# Mutating a minibinder against a putative GAF sensor protein

The target is a putative GAF sensor protein from Armatimonadota, possibly a single domain of it: MPGYNWSGVYRLEGDTLVLDEYVGAETDHTRIPVGRGVCGTAVAENKNQVVTDVRELSNYLACSAVTRSEIVVLIRDGERVLGQIDVDGHEVGAFDATDESFLERVAAVLAAHWD

The starting minibinder is: QSALEIFEEQEERLENRFRAAFKAARNVIDRRKDRFSEEEYEEVMRELKEIYKESLKELRERFRKAQ

Computed backbone of the complex, before any changes:
Amino acid sequence: MPGYNWSGVYRLEGDTLVLDEYVGAETDHTRIPVGRGVCGTAVAENKNQVVTDVRELSNYLACSAVTRSEIVVLIRDGERVLGQIDVDGHEVGAFDATDESFLERVAAVLAAHWD
Amino acid sequence: QSALEIFEEQEERLENRFRAAFKAARNVIDRRKDRFSEEEYEEVMRELKEIYKESLKELRERFRKAQ
Repeated sequence: MPGYNWSGVYRLEGDTLVLDEYVGAETDHTRIPVGRGVCGTAVAENKNQVVTDVRELSNYLACSAVTRSEIVVLIRDGERVLGQIDVDGHEVGAFDATDESFLERVAAVLAAHWD
Repeated sequence: QSALEIFEEQEERLENRFRAAFKAARNVIDRRKDRFSEEEYEEVMRELKEIYKESLKELRERFRKAQ
């Protein structure tokens, strides 16, 4: 599966991102604290994350041994973070502004029906 | 490898790029389907489908320009 080798939706519950639905291999990262890894940093900074090469990140939590790039797009209601869409790629530099735009549109639909 | 085979592989990659995230998002809604009227559910799925189609169109255009 080219580009989007793992895609998942996390719900922010308190200070923890809890894995909802996903497509791809099973993961141990079903609960991620705010501030931990790429996903937790996105919430802590209230800002999407586009990581060209995860192996260049010395201070982020590795999602899996085969992940080389990652994009995290927040699901928001105004400034309030509801959750996020997390996409892993097996190739360096898999994601750019086109992917971010797609994921933000999806996130907006999810936010509108989040409850 | 023939030119037709190369073209078909490129089209398949383009069509599959967003599929996993699109499916994950649909599954979030599907898990909570009982919270929607049939009309609300159909509209949400239509919105997601239109996003997918528009994003594929944009991706194809980028691929064409990069050649």

Every structure and binding verdict here comes from computation, not from experiment.

## Round 1: What does arginine 32 to lysine do?

Binder Arg32, in helix 1, forms a salt bridge with target Asp20 while lying near the like-charged target Arg11. Predicted affinity holds steady with lysine, so the starting design remains the parent, the design on which new mutations are made. Lys32 pairs with target Asp115 instead and hydrogen bonds to the nearby backbone, apparently an even trade.

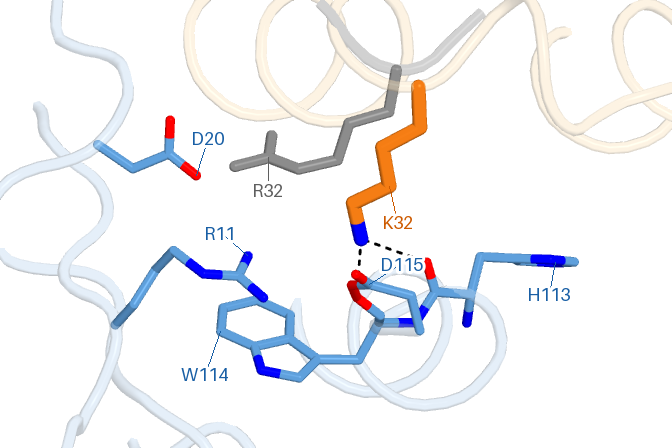
Arginine 32 to lysine, with the old side chain gray, the new one orange, and target Arg11, Asp20, His113, Trp114 and Asp115 blue. Throughout, dashed lines are the polar contacts of just the one model drawn; a bond that most other predictions lack is treated as absent in the text.

## Round 2: Does glutamate 43 to arginine matter?

Binder Glu43, in helix 2, has no lasting contact with the target. Reversing its charge leaves predicted binding about the same, and the parent stays. Arginine finds no partner either, which probably explains the indifference.

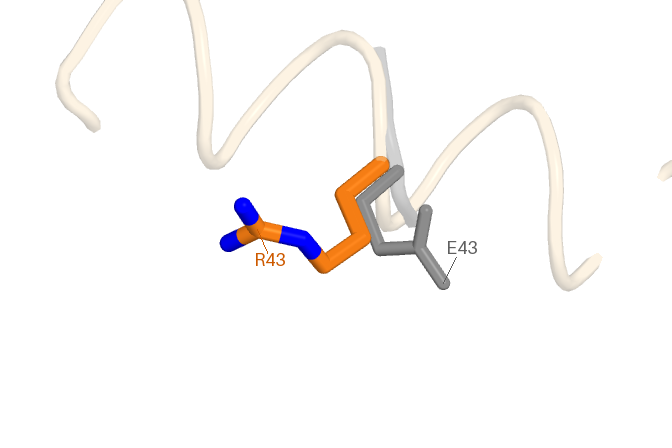
Glutamate 43 to arginine, with no target residue near enough to draw.

## Round 3: How does phenylalanine 36 to glutamine fare?

From the loop between the binder's helices, Phe36 rests against target His113. The mutant is predicted to bind more weakly and is dropped. Gln36 makes no stable contact, suggesting that a flexible polar chain cannot replace a ring lying against the histidine.

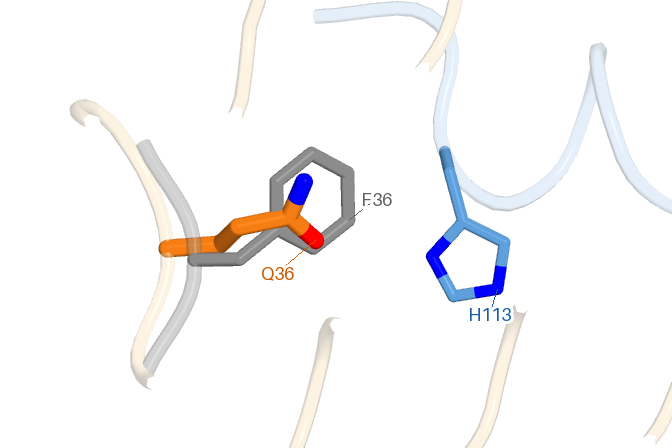
Phenylalanine 36 to glutamine, beside target His113.

## Round 4: What happens with mutations at 17, 35, 36 and 58?

This round changes arginine 17 to lysine, arginine 35 to histidine, phenylalanine 36 to alanine and glutamate 58 to isoleucine. In helix 1, Arg17 contacts target Tyr4, Ala94 and Asp99, and Arg35 grazes target Asp115. Phe36 meets target His113, while Glu58 in helix 2 pairs with target Arg105.

Predicted affinity decreases sharply, and the set is discarded. The binder shifts, and although Lys17 keeps the salt bridge to target Asp99, the other new residues hold nothing. Losing the loop's ring probably contributes, given round 3.

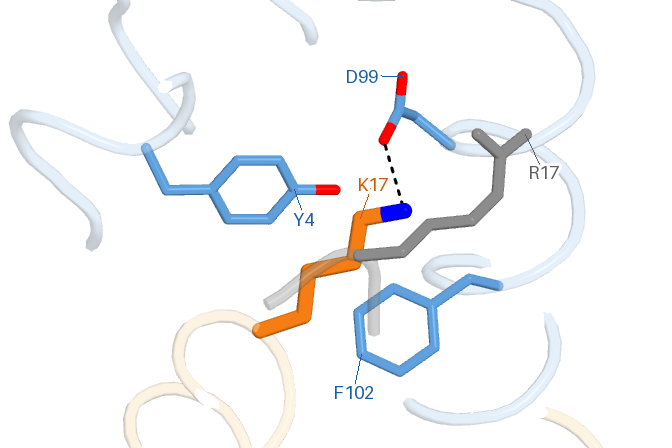
Arginine 17 to lysine near target Tyr4, Asp99 and Phe102, with the old binder overlaid on the new pose.

## Round 5: What about serine 55 to isoleucine?

Binder Ser55, in helix 2, sits against target Phe102. Isoleucine is expected to hurt binding, so serine stays. Ile55 loses that contact and only brushes target Thr98, perhaps because a chain branched so near the backbone fits poorly here.

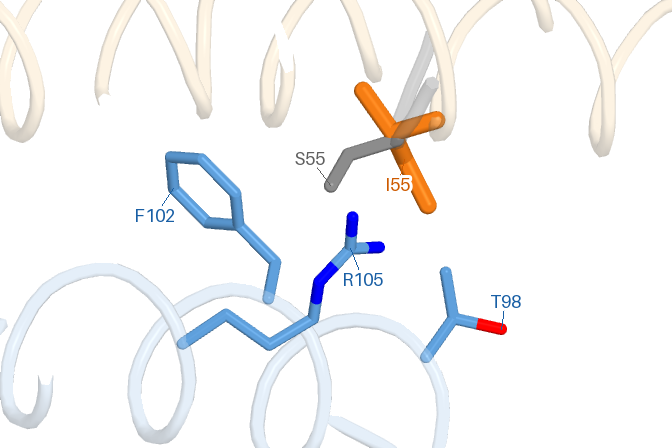
Serine 55 to isoleucine, with target Thr98, Phe102 and Arg105.

## Round 6: How do mutations at 25, 27, 31 and 54 combine?

They are alanine 25 to lysine, asparagine 27 to arginine, arginine 31 to alanine and glutamate 54 to leucine. Along helix 1, Ala25 touches target Leu110, Asn27 touches target Glu21, and Arg31 bridges target Asp20 and Glu21. Glu54, in helix 2, skims target Arg105.

The combination badly underperforms in silico and is rejected. The prediction cannot place this binder reliably, so there are no new contacts to interpret. A charged lysine facing the target's nonpolar Leu110 is one possible cause.

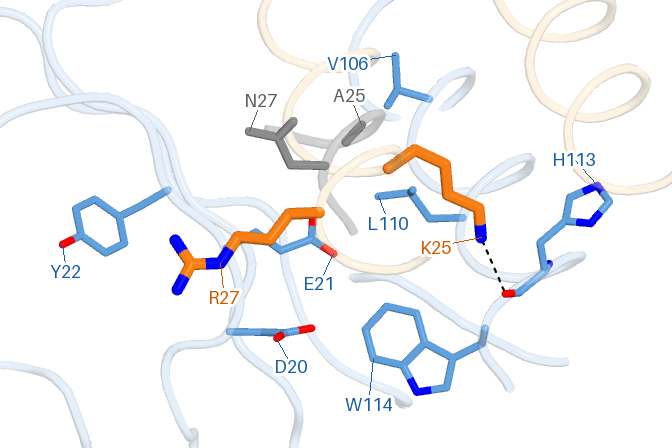
Alanine 25 to lysine and asparagine 27 to arginine, with target residues including Glu21, Tyr22 and Leu110.

## Round 7: Does lysine 23 to glutamate make a difference?

Binder Lys23, in helix 1, leans on target Val23. The mutant ties with the parent in silico and is not kept. Glu23 hardly reaches the valine, so that contact seems to count for little.

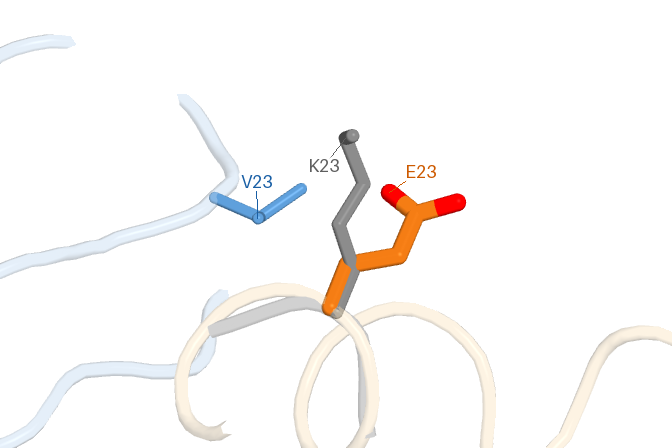
Lysine 23 to glutamate, next to target Val23.

## Round 8: What follows from phenylalanine 36 to valine?

The binder's Phe36 is the loop residue that lies against target His113. Valine is predicted to impair binding, and the parent stands. Like glutamine and alanine, it loses the histidine, so hydrophobicity without the ring's reach appears insufficient.

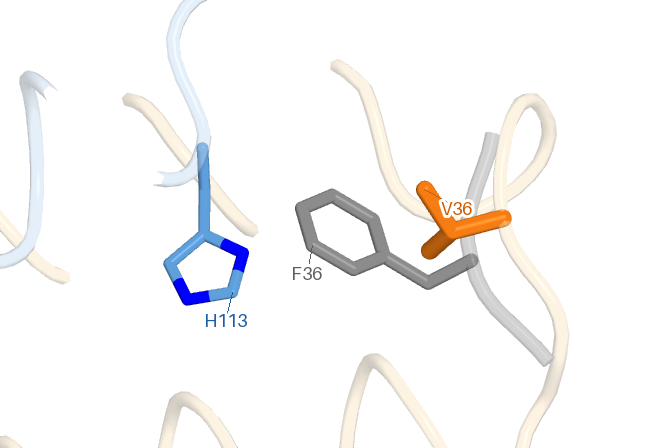
Phenylalanine 36 to valine, with target His113.

## Round 9: What do mutations at 17, 20, 55 and 66 bring?

Here the changes are arginine 17 to tyrosine, alanine 20 to valine, serine 55 to lysine and alanine 66 to leucine. Binder Arg17 has its salt bridge to target Asp99, Ala20 in helix 1 touches target Val23, and Ser55 touches target Phe102. Ala66, in helix 2, has no partner.

Predicted affinity increases, and this design becomes the parent. Tyr17 lies along target Met1 through Tyr4, with a backbone hydrogen bond to the latter, while Val20 reaches target Tyr4, Trp6 and Ser7 as well as Val23. Lys55 keeps the contact with target Phe102 and takes over the salt bridge to Asp99; Leu66 stays unengaged. Broader packing with the acid still paired may explain the gain, though no mutation can be credited alone.

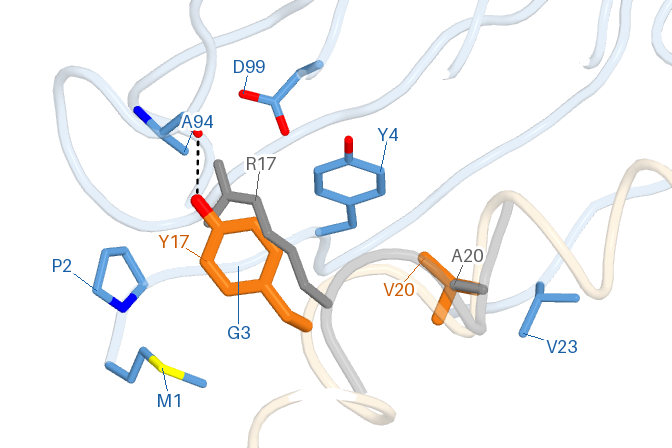
Arginine 17 to tyrosine and alanine 20 to valine, with target Met1 through Tyr4, Val23, Ala94 and Asp99.

## Round 10: Where do mutations at 31, 55, 62 and 63 lead?

This set is arginine 31 to tyrosine, lysine 55 to tyrosine, arginine 62 to glycine and phenylalanine 63 to arginine. Binder Arg31 pairs with target Asp20 and Glu21. In helix 2, Lys55 and Arg62 both pair with target Asp99, and Phe63 touches target Met1.

Predicted binding is essentially unchanged, so the parent is retained. Those salt bridges vanish, but Tyr55 hydrogen bonds to target Asp99 while still touching Phe102, and Arg63 pairs with target Asp96. The gains may offset the losses.

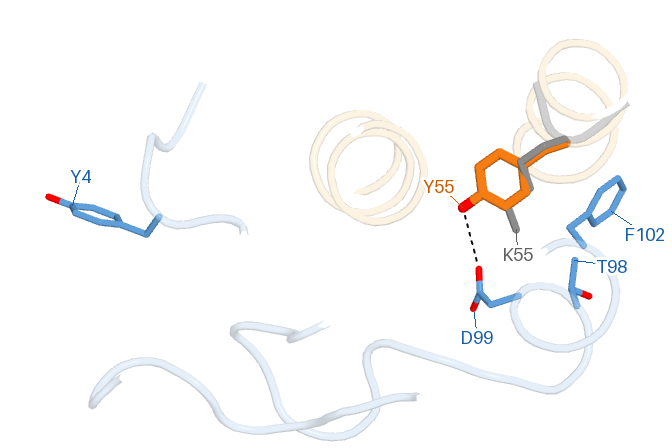
Lysine 55 to tyrosine, among target Tyr4, Thr98, Asp99 and Phe102.

## Round 11: What comes of mutating 17, 29, 35 and 54?

The mutations are tyrosine 17 to histidine, isoleucine 29 to serine, arginine 35 to threonine and glutamate 54 to tyrosine. In the parent, Tyr17 lines the target's first residues, Ile29 in helix 1 touches target Leu110, Arg35 hydrogen bonds to the backbone of target Asp115, and Glu54 pairs with target Arg105.

This variant is predicted to bind far more weakly and is set aside. In a shifted pose, His17 touches target Tyr4 and Ser7, while the other three make little or no contact. The accumulated losses are a plausible cause.

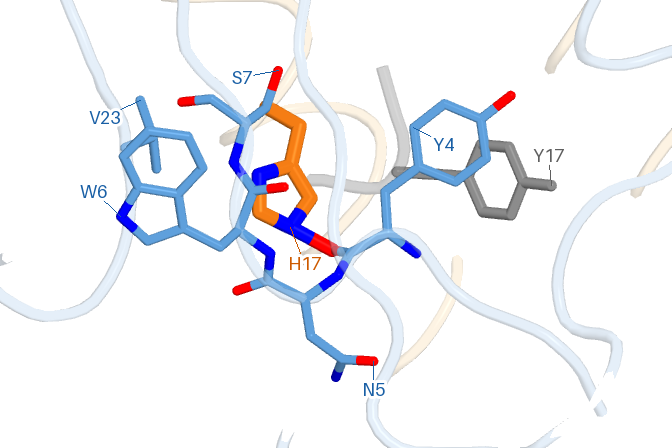
Tyrosine 17 to histidine near target Tyr4 through Ser7 and Val23, with the old binder overlaid on the new pose.

## Round 12: What is the effect of glutamate 54 to aspartate?

Binder Glu54 forms a salt bridge with target Arg105. Shortening it is neutral in silico, and glutamate stays. Asp54 makes the same bridge, so either acid seems long enough.

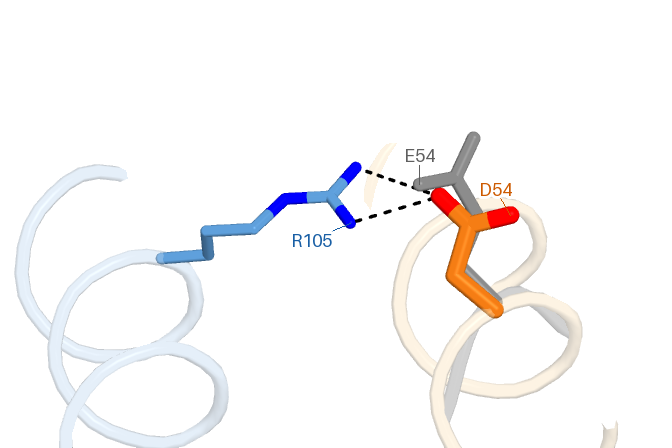
Glutamate 54 to aspartate, opposite target Arg105.

## Round 13: How does leucine 48 to valine play out?

Binder Leu48, in helix 2, presses against target Val109. The mutation is predicted to impair binding severely and is not adopted. Val48 scarcely reaches its partner, the pose moves, and binder Tyr17 loses target Pro2 and Gly3. Leucine's extra length probably helps seat the whole binder.

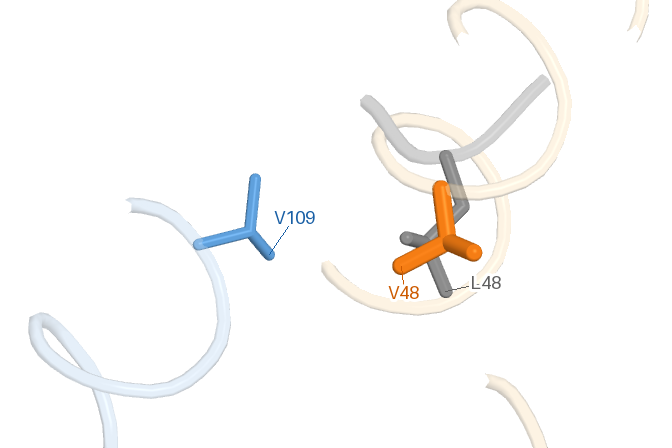
Leucine 48 to valine, facing target Val109.

## Round 14: What if 13, 54, 62 and 63 change together?

This round takes arginine 13 to alanine, glutamate 54 to aspartate, arginine 62 to lysine and phenylalanine 63 to tyrosine. Binder Arg13, in helix 1, has no stable partner. Glu54 pairs with target Arg105, Arg62 holds target Thr98 and Asp99, and Phe63 touches target Met1.

Predicted affinity decreases steeply, leaving the parent in place. Ala13 now touches target Met1 and Asp54 keeps its bridge, but Lys62 and Tyr63 disengage. Asp54 is harmless alone, which points to the others. Unlike in round 10, no new salt bridge at 63 makes up for losing Arg62, and that may matter.

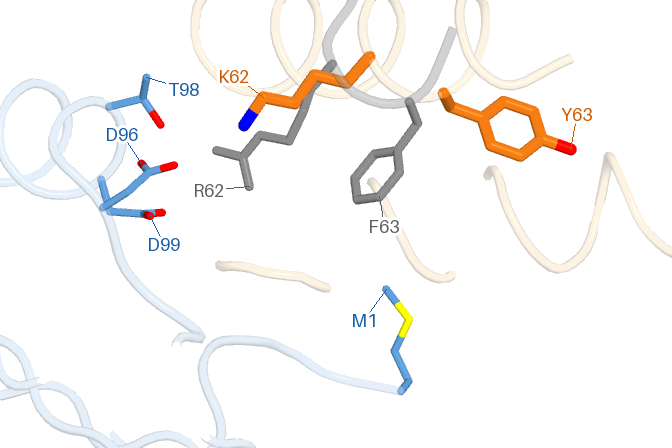
Arginine 62 to lysine and phenylalanine 63 to tyrosine, with target Met1, Asp96, Thr98 and Asp99.

## Round 15: How does helix 1 respond to mutations at 18, 20, 21 and 25?

The changes are phenylalanine 18 to valine, valine 20 to leucine, alanine 21 to valine and alanine 25 to phenylalanine. The first three all touch target Tyr4, with Phe18 also on target Phe102 and Val20 on target Trp6, Ser7 and Val23. Ala25 faces target Leu110.

The design underperforms by a wide margin in silico and goes no further. Phe25 reaches target Val9, Ile85, Leu103 and Val106, and Val21 keeps target Tyr4, but Val18 loses its partners and Leu20 retains only target Val23. The new packing apparently cannot repay what is disrupted.

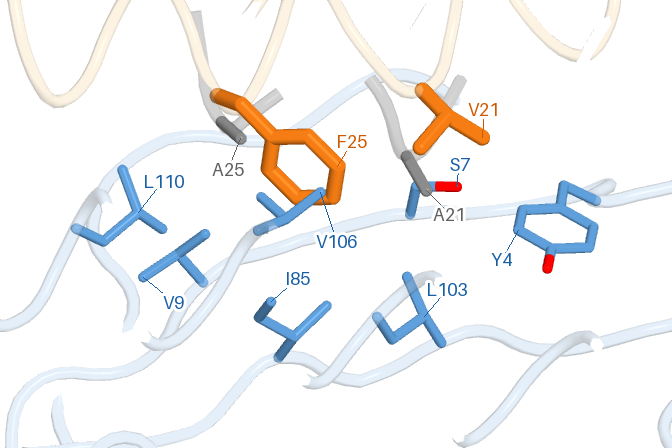
Alanine 25 to phenylalanine and alanine 21 to valine, with target residues including Tyr4, Val9, Ile85, Leu103 and Val106.

## Round 16: What does tyrosine 17 to tryptophan change?

Binder Tyr17 runs along target Met1 through Tyr4 and hydrogen bonds to the backbone of target Ala94. Predicted affinity stays level, and tyrosine is kept. The binder shifts, with Trp17 reaching target Phe102, Leu103 and Val106 and hydrogen bonding to target Ser7. That may balance the contacts with target Tyr4 lost by binder Phe18 and Val20.

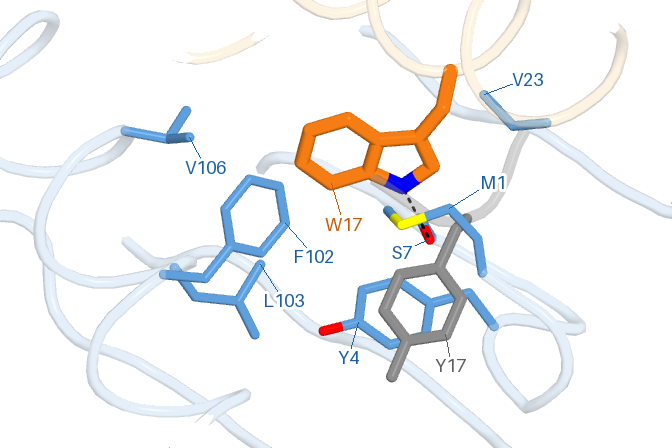
Tyrosine 17 to tryptophan near target Tyr4, Ser7, Phe102, Leu103 and Val106, with the old binder overlaid on the new pose.

## Round 17: What results from mutating 17, 25, 29 and 44?

These are tyrosine 17 to isoleucine, alanine 25 to leucine, isoleucine 29 to valine and valine 44 to phenylalanine. Binder Tyr17 lines the start of the target chain, Ala25 and Ile29 share target Leu110, and Val44 in helix 2 touches target His113.

The set is expected neither to help nor to hurt, and the parent continues. In a shifted pose, Ile17 finds target Val87, Phe102 and Leu103, and Phe44 keeps the histidine. The new nonpolar contacts may compensate for nearly losing target Leu110 at positions 25 and 29.

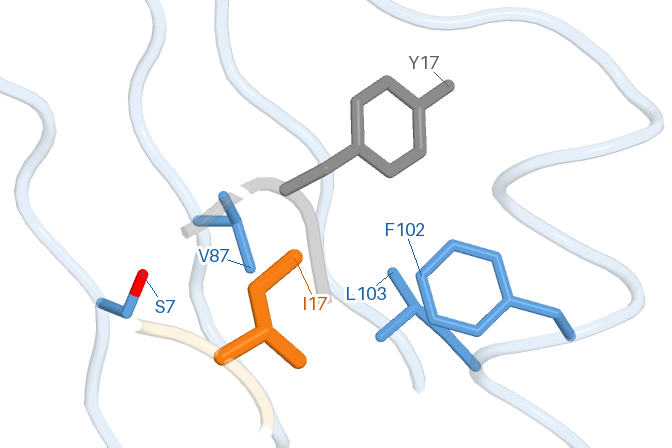
Tyrosine 17 to isoleucine near target Ser7, Val87, Phe102 and Leu103, with the old binder overlaid on the new pose.

## Round 18: How does valine 44 to isoleucine compare?

Binder Val44 sits against target His113, as Phe36 does. The mutant is predicted to bind more tightly and becomes the parent. Ile44 touches the same histidine, perhaps more snugly with its extra carbon. Far away, binder Tyr17 moves toward target Gly89 and His90, and binder Arg13 pairs with target Glu91, so the local contacts alone do not explain the gain.

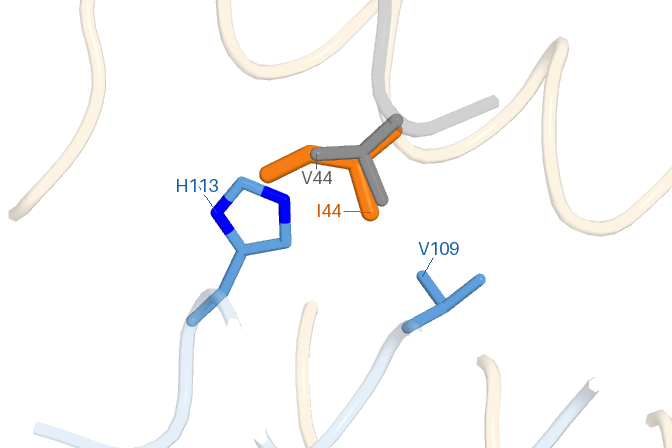
Valine 44 to isoleucine, with target Val109 and His113.

## The resulting design

The best design carries arginine 17 to tyrosine, alanine 20 to valine, serine 55 to lysine and alanine 66 to leucine from round 9, plus valine 44 to isoleucine from round 18. It is predicted to bind far more tightly than the start, with a confidently modelled interface.

Its sequence is: QSALEIFEEQEERLENYFRVAFKAARNVIDRRKDRFSEEEYEEIMRELKEIYKEKLKELRERFRKLQ

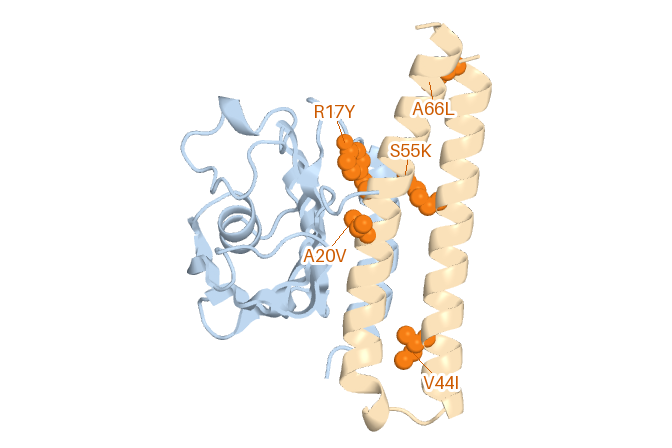
The final complex, with the target pale blue, the binder pale orange and side chains that differ from the start as orange spheres.

## What this target wants from a binder

The predictions favor nonpolar side chains long enough to reach target Val109 and His113: leucine at binder position 48, phenylalanine at 36 and isoleucine at 44. Single mutations support each of these.

Along helix 1, the favored design sets Tyr17 against the target loop around His90, Phe18 against target Phe95 and Phe102, and Val20 against target Ser7 and Val23. Binder Ala25, Val28 and Ile29 cover target Leu110. Position 17 seems to accept other large hydrophobic residues, though the pose changes with them.

Complementary charges surround this packing. Binder Lys55 and Arg62 meet target Asp99, Arg13 meets target Glu91, Arg31 meets target Asp20 and Glu21, and either acid at 54 meets target Arg105. Some of these bridges appear exchangeable, and binder positions 23 and 43 tolerate charge reversal.

The predictions disfavor shortening binder Leu48, removing the ring at 36 and placing isoleucine at 55. More tentatively, since the evidence comes from combined mutations, they also argue against shrinking Phe18, putting lysine or phenylalanine at 25, and giving up Arg62 without a replacement contact.